# Minibinder edits against a Dyadobacter MBL fold metallo-hydrolase

The target is an MBL fold metallo-hydrolase from Dyadobacter, possibly just one domain of it. Its site is a largely hydrophobic set of strands, bordered by charged loops and a helix.

Target sequence: MKIQQFEDKYLAHYSYAILSECESKMVLIDPARNSEPYYAFAKEHQAQIIAVIETHSHADFVSSHLEIAQTTGAAIYAEKR

Starting 68-residue binder: PSSDDDRIAKRYLNALFDYIERTRAAAAASGDADEDDEDNDGYYVYDMPPTMLRRALAAAIIQLRQQQ

Two binder helices cover the site, and a short binder strand pairs with target Ile76 and Ala78. All structures and effects come from comparing computed predictions, not from measurement. Below, residues belong to the binder unless marked as the target's.

## Tyrosine in place of Glu21, leucine in place of Thr23, phenylalanine in place of Leu57

This mutant is predicted to bind much more weakly than the start, which remains the working design. It cannot be placed reliably. Plausible causes are losing Glu21's salt bridge to target Lys25, losing Thr23's hydrogen bond to target Tyr77, and crowding target Ile29.

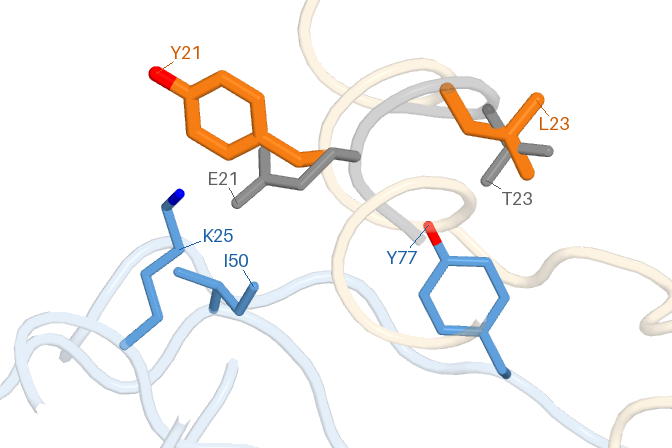
Tyr21 and Leu23 with target Lys25, Ile50 and Tyr77; old side chains are gray, new ones orange and target residues blue. Only one of the repeated predictions is pictured each time, with dashes for its possible hydrogen bonds; the description keeps to bonds found in a majority of the models.

## Aspartate in place of Glu21, isoleucine in place of Met48, valine in place of Ala60

The predicted effect is positive, and this becomes the working design. Asp21 keeps the salt bridge, while Ile48 trades target Ile53 for target Ala78 and Glu79. Val60 reaches beyond target Ile3 to target Tyr16 and Ile18, perhaps filling hydrophobic space that alanine leaves empty.

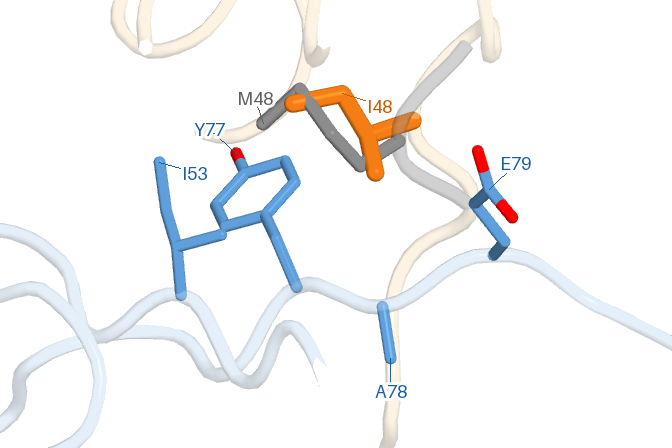
Isoleucine in place of Met48, with target Ile53, Tyr77, Ala78 and Glu79.

## Glutamate in place of Tyr43, valine in place of Tyr44 and Tyr46

Predicted binding is about the same, so the working design stays. Position 43 stops touching target Ile76, and position 46 target Ala75. The strand's backbone hydrogen bonds persist, suggesting that they matter more than these rings.

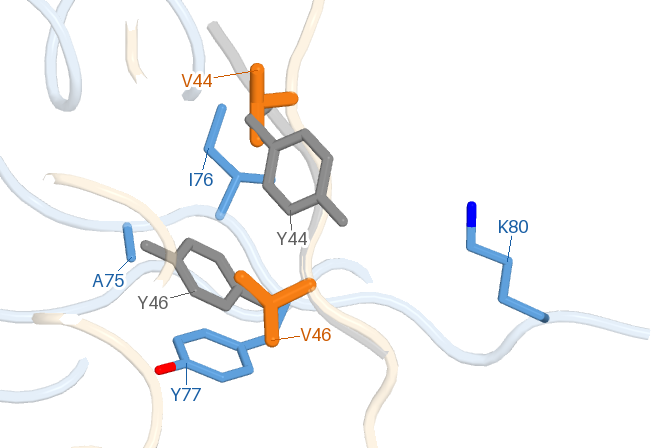
Val44 and Val46 with target Ala75, Ile76 and Tyr77.

## Valine in place of Ile20 and Ile48, tryptophan in place of Tyr44

These edits are expected to hurt. The shorter Val20 loses target Val27, Val48 loses target Tyr77 and Glu79, and Val45 also sheds contacts. New backbone hydrogen bonds apparently cannot offset the thinner packing.

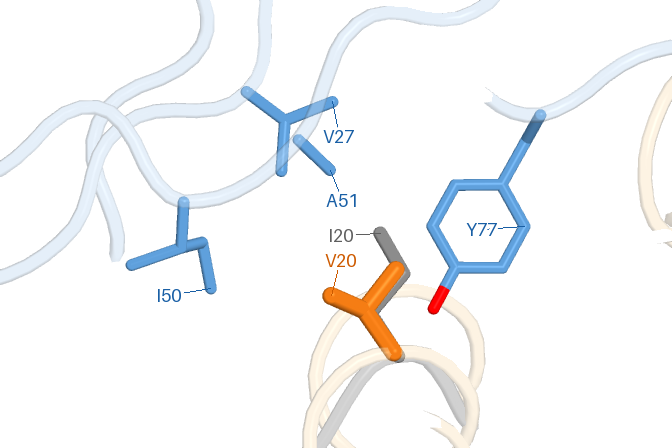
Valine in place of Ile20, with target Val27, Ile50, Ala51 and Tyr77.

## Methionine in place of Arg24, serine in place of Asp41

The predicted effect is neutral, and neither edit is kept. Met24 still touches target Ala75 but lacks arginine's hydrogen bond to the backbone of target Ile50, which seems dispensable. Position 41 makes no lasting contact either way.

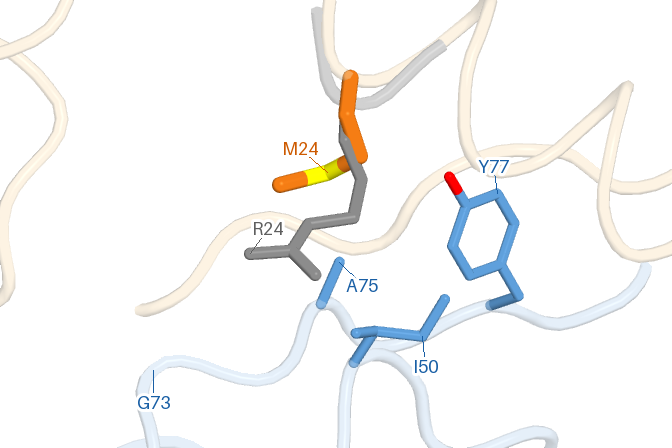
Methionine in place of Arg24, with target Ile50 and Ala75.

## Lysine in place of Phe17, glutamine in place of Leu53, asparagine in place of Gln63

The combination is predicted to impair binding severely, and no dependable arrangement emerges. Phe17 ordinarily nestles among target Met1, Ile18, Val27 and Ile50, where burying a charge is probably costly. The other edits may disturb packing against target Thr55 and Ile3.

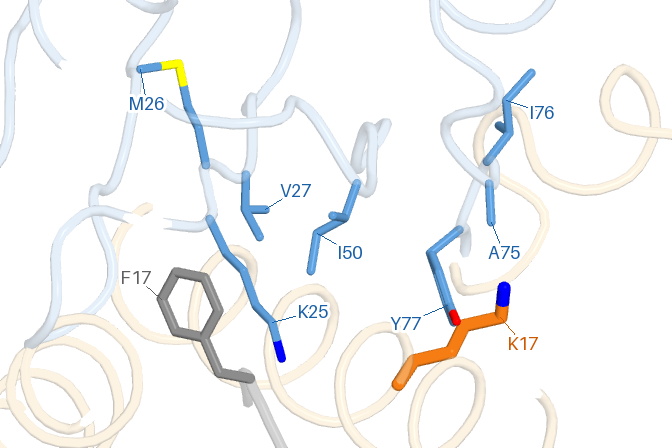
Lys17 laid onto the earlier design's pose, with target Lys25, Val27 and Ile50.

## Arginine in place of Asn14, valine in place of Tyr46, serine in place of Pro50

This mutant is predicted to bind more tightly and becomes the working design. Where Asn14 only grazes the site, the longer, positive Arg14 lies against target Met1 and forms a salt bridge with target Glu21. Ser50's hydroxyl offers a hydrogen bond to target Glu79 instead of proline's packing, and Val46 preserves strand pairing. Either new polar contact could contribute.

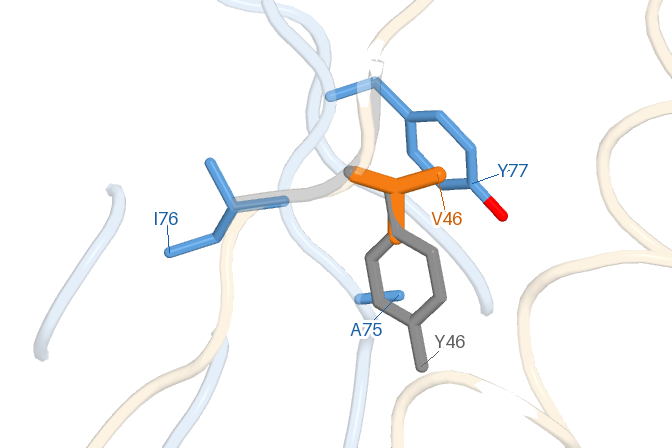
Valine in place of Tyr46, with target Ala75, Ile76 and Tyr77.

## Tyrosine in place of Asp34, histidine in place of Leu57, arginine in place of Gln67

Here the predicted effect is negative. The more polar His57 gives up target Ile29 and Thr55, and Arg67 loses the hydrogen bond to target Ile3's backbone, probably loosening the second helix. Position 34 stays off the interface.

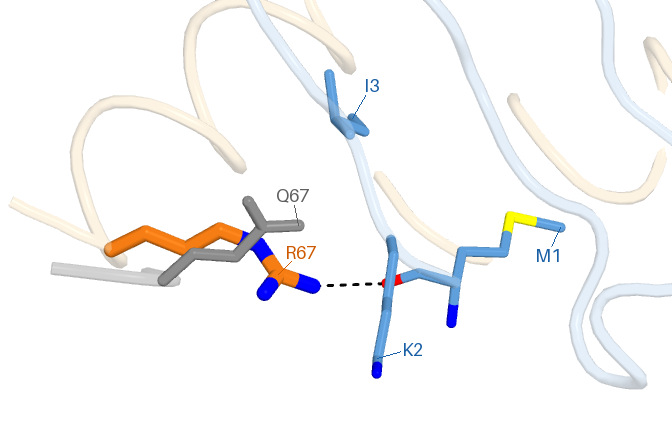
Arginine in place of Gln67, with target Met1, Lys2 and Ile3.

## Lysine in place of Arg24, leucine in place of Gln67

Weaker binding is predicted. Lys24 gains hydrogen bonds to the backbone of target Ile50 and Gly73, but leucine's side chain cannot reproduce Gln67's bond to target Ile3. That loss may outweigh the gains.

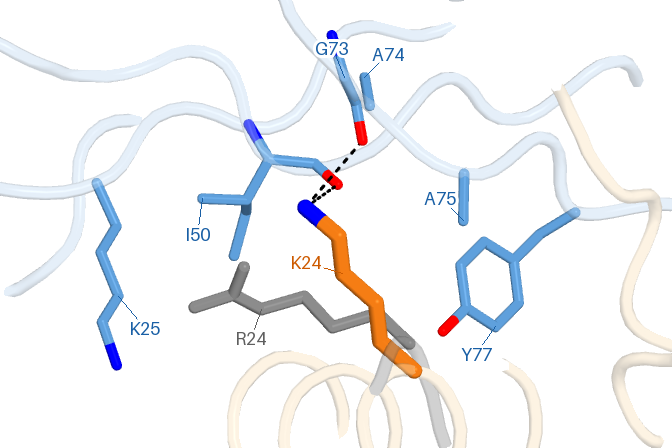
Lysine in place of Arg24, with target Lys25, Ile50 and Gly73.

## Serine in place of Val45, arginine in place of Asp47, methionine in place of Ile48

This set is expected to hurt. Ser45 and Arg47 keep their neighbors, but put a polar group against target Ile76 and a like charge beside target Lys80, both possibly unfavorable. Met48 regains target Ile53 while losing packing against target Ala78 and Glu79.

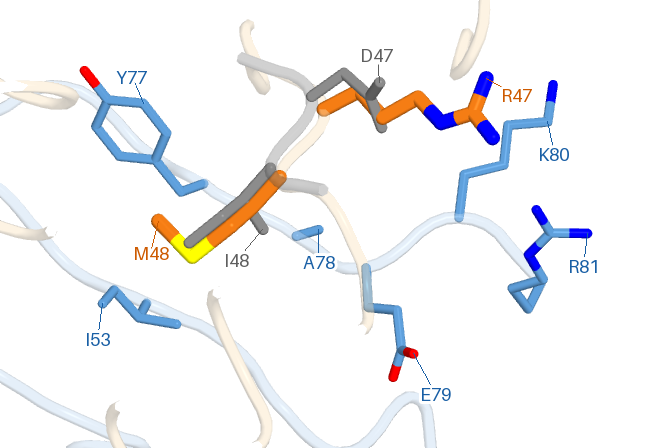
Met48 and Arg47 with target Ile53, Tyr77 and Lys80.

## Tyrosine in place of Arg14, phenylalanine in place of Leu53, serine in place of Leu64

The mutant is predicted to bind more weakly. Tyr14 reduces the salt bridge with target Glu21 to a hydrogen bond, and little Ser64 largely withdraws from target Ile3 and Gln5. Phe53 adds target Ile53 and Ala78, apparently without compensating.

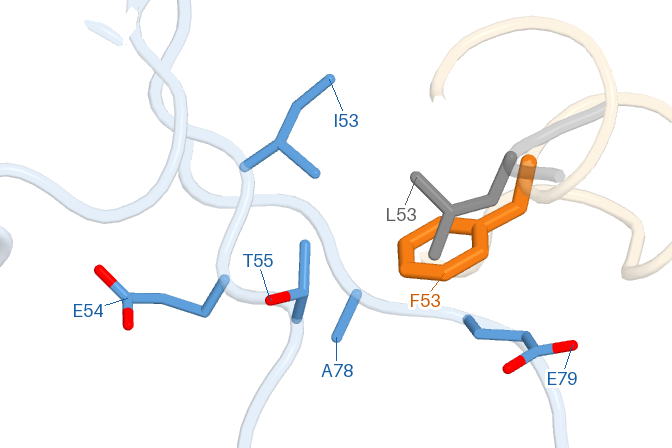
Phenylalanine in place of Leu53, with target Ile53, Thr55 and Ala78.

## Leucine in place of Tyr43, tyrosine in place of Val60

The predicted effect is strongly negative. Leu43 loses target Ile76, while Tyr60 shifts from target Ile18 to target Gln5. Gln67 also loses its packing, so the bulky ring may be displacing the second helix.

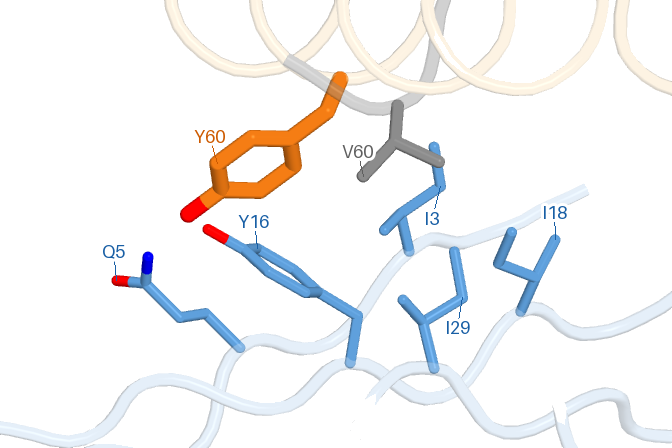
Tyrosine in place of Val60, with target Ile3, Gln5, Tyr16 and Ile18.

## Glutamate in place of Ile48, phenylalanine in place of Leu53, arginine in place of Gln67

Much weaker binding is predicted. Glu48 lets go of the target, and Val46 loses its backbone bond to target Ile76, suggesting that charge at this packed position unsettles the strand. Phe53 broadens its contacts, and Arg67 keeps only the bond to target Ile3.

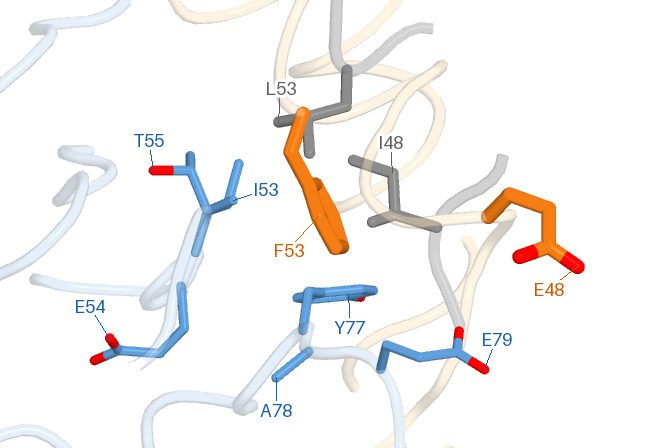
Phe53 and Glu48 with target Ile53, Thr55, Tyr77 and Ala78.

## Methionine in place of Phe17, histidine in place of Tyr43, proline in place of Leu64

Together these are expected to hurt greatly. Of the ring's partners, Met17 retains only target Ser20 and Val27. Pro64 leaves target Ile3 and Gln5 and may distort its helix, while His43 exchanges target Ile76 for target Gln70.

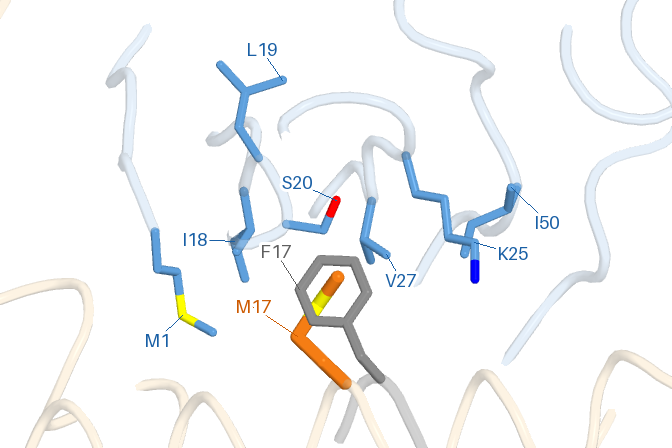
Methionine in place of Phe17, with target Ile18, Ser20 and Val27.

## Alanine in place of Asp37, aspartate in place of Gly42

Little change is predicted, and the working design stands. Neither loop position engages the target steadily, before or after.

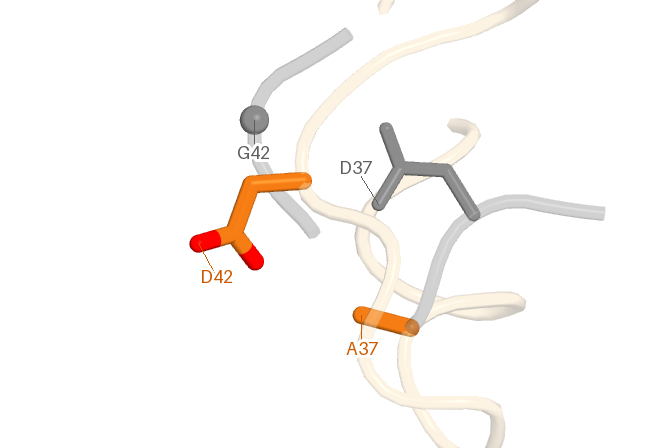
Ala37 and Asp42, with the old binder laid onto the new pose and no target residue near enough to draw.

## Asparagine in place of Arg14, leucine in place of Asp39, valine in place of Tyr44

Predicted binding holds level, and the edits are not adopted. Asn14 keeps target Met1 but loses the salt bridge, which therefore seems inessential. Position 39 remains free of steady contact, and position 44 still only brushes target Ile76.

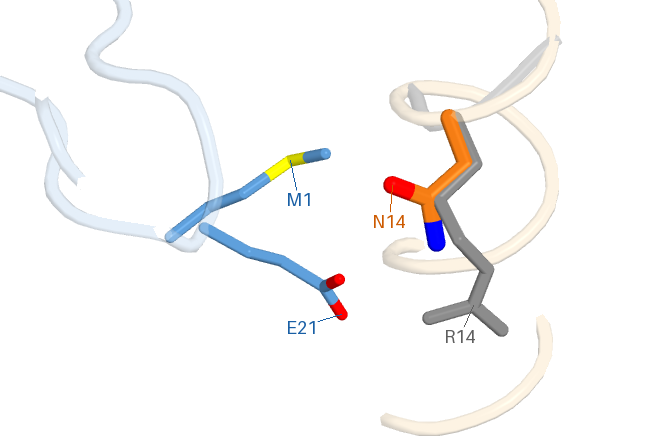
Asparagine in place of Arg14, with target Met1 and Glu21.

## Asparagine in place of Arg14, isoleucine in place of Tyr43, serine in place of Val45

This mutant is expected neither to help nor to hurt, and is set aside. Asn14 hydrogen-bonds to target Glu21, Ile43 retains target Leu66, and Ser45 retains target Ile76. Serine's tolerance here points toward Arg47 or Met48 in the earlier Ser45 mutant's decline.

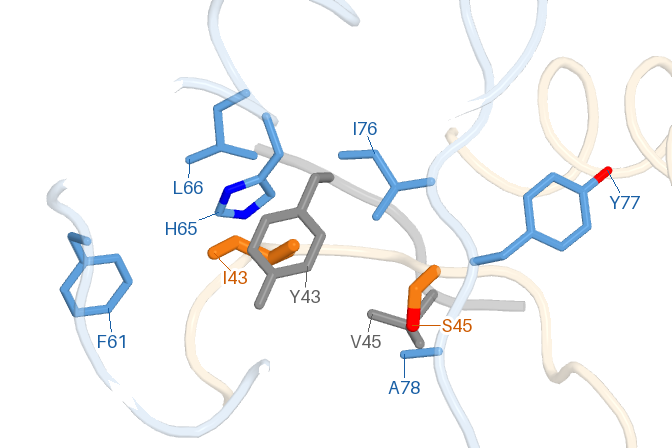
Ile43 and Ser45 with target Leu66 and Ile76, the old binder laid onto the new pose.

## Phenylalanine in place of Leu13, isoleucine in place of Tyr44, valine in place of Asp47

The predicted effect is negligible, leaving the working design unchanged. Phe13 adds target Ile3 and Ile18, Ile44 touches target Ala75 and pairs with target Ile76's backbone, and Val47 stays against target Lys80. The contacts do not explain the lack of gain.

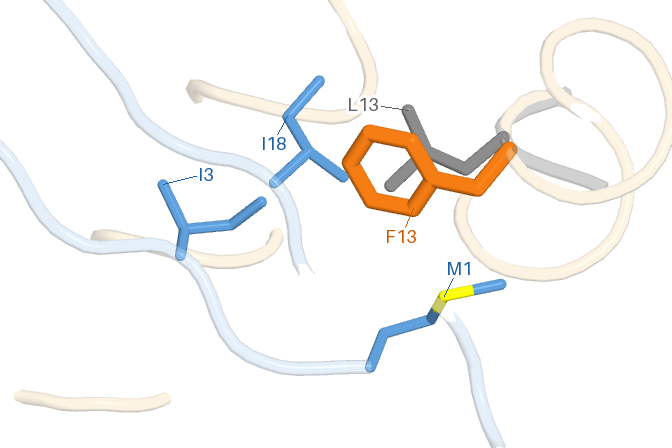
Phenylalanine in place of Leu13, with target Met1, Ile3 and Ile18.

## Serine in place of Pro1, arginine in place of Tyr44

The pair is predicted to improve binding and is kept. Position 1 stays off the interface. Unlike the loosely touching tyrosine, Arg44 rests on target Ala75 and pairs with target Ile76's backbone. Ile44 makes those contacts too, in a mutant with no gain, so the cause is uncertain.

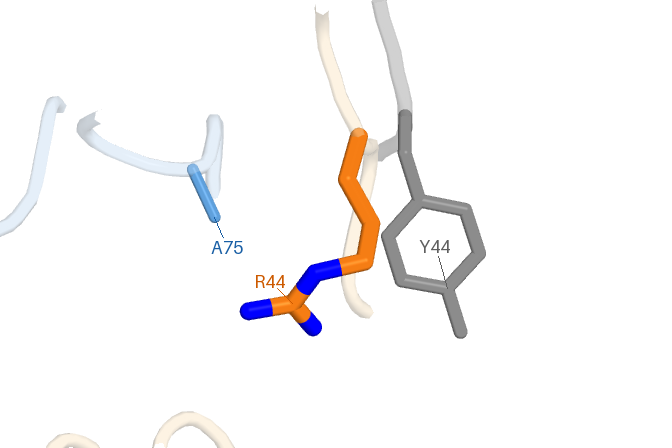
Arginine in place of Tyr44, with target Ala75.

## The resulting design and what the target favors

That last mutant is the best overall, predicted to bind much more tightly than the start. It carries Ser1, Arg14, Asp21, Arg44, Val46, Ile48, Ser50 and Val60.

Final sequence: SSSDDDRIAKRYLRALFDYIDRTRAAAAASGDADEDDEDNDGYRVVDIPSTMLRRALAAVIIQLRQQQ

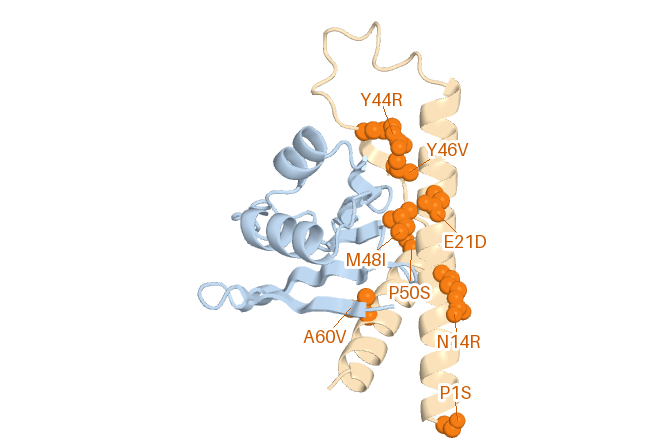
The final complex, with the target pale blue, the binder pale orange and side chains that differ from the start as orange spheres.

Because edits come in groups, single-position preferences are inferences. In the first helix, the predictions favor aromatic Phe17 and branched Ile20 over the hydrophobic patch around target Val27, an acid at 21 facing target Lys25, and Thr23's hydroxyl beside target Tyr77. Along the strand, they favor intact backbone pairing followed by hydrophobic Ile48, while tolerating varied side chains at 43 to 46.

In the second helix, they favor leucines at 53, 57 and 64, compact valine at 60, and hydrogen-bonding Ser50 and Gln67. They disfavor charge at 17 or 48, a large ring at 60, and shorter, polar or helix-breaking replacements for the packed aliphatic residues of either helix.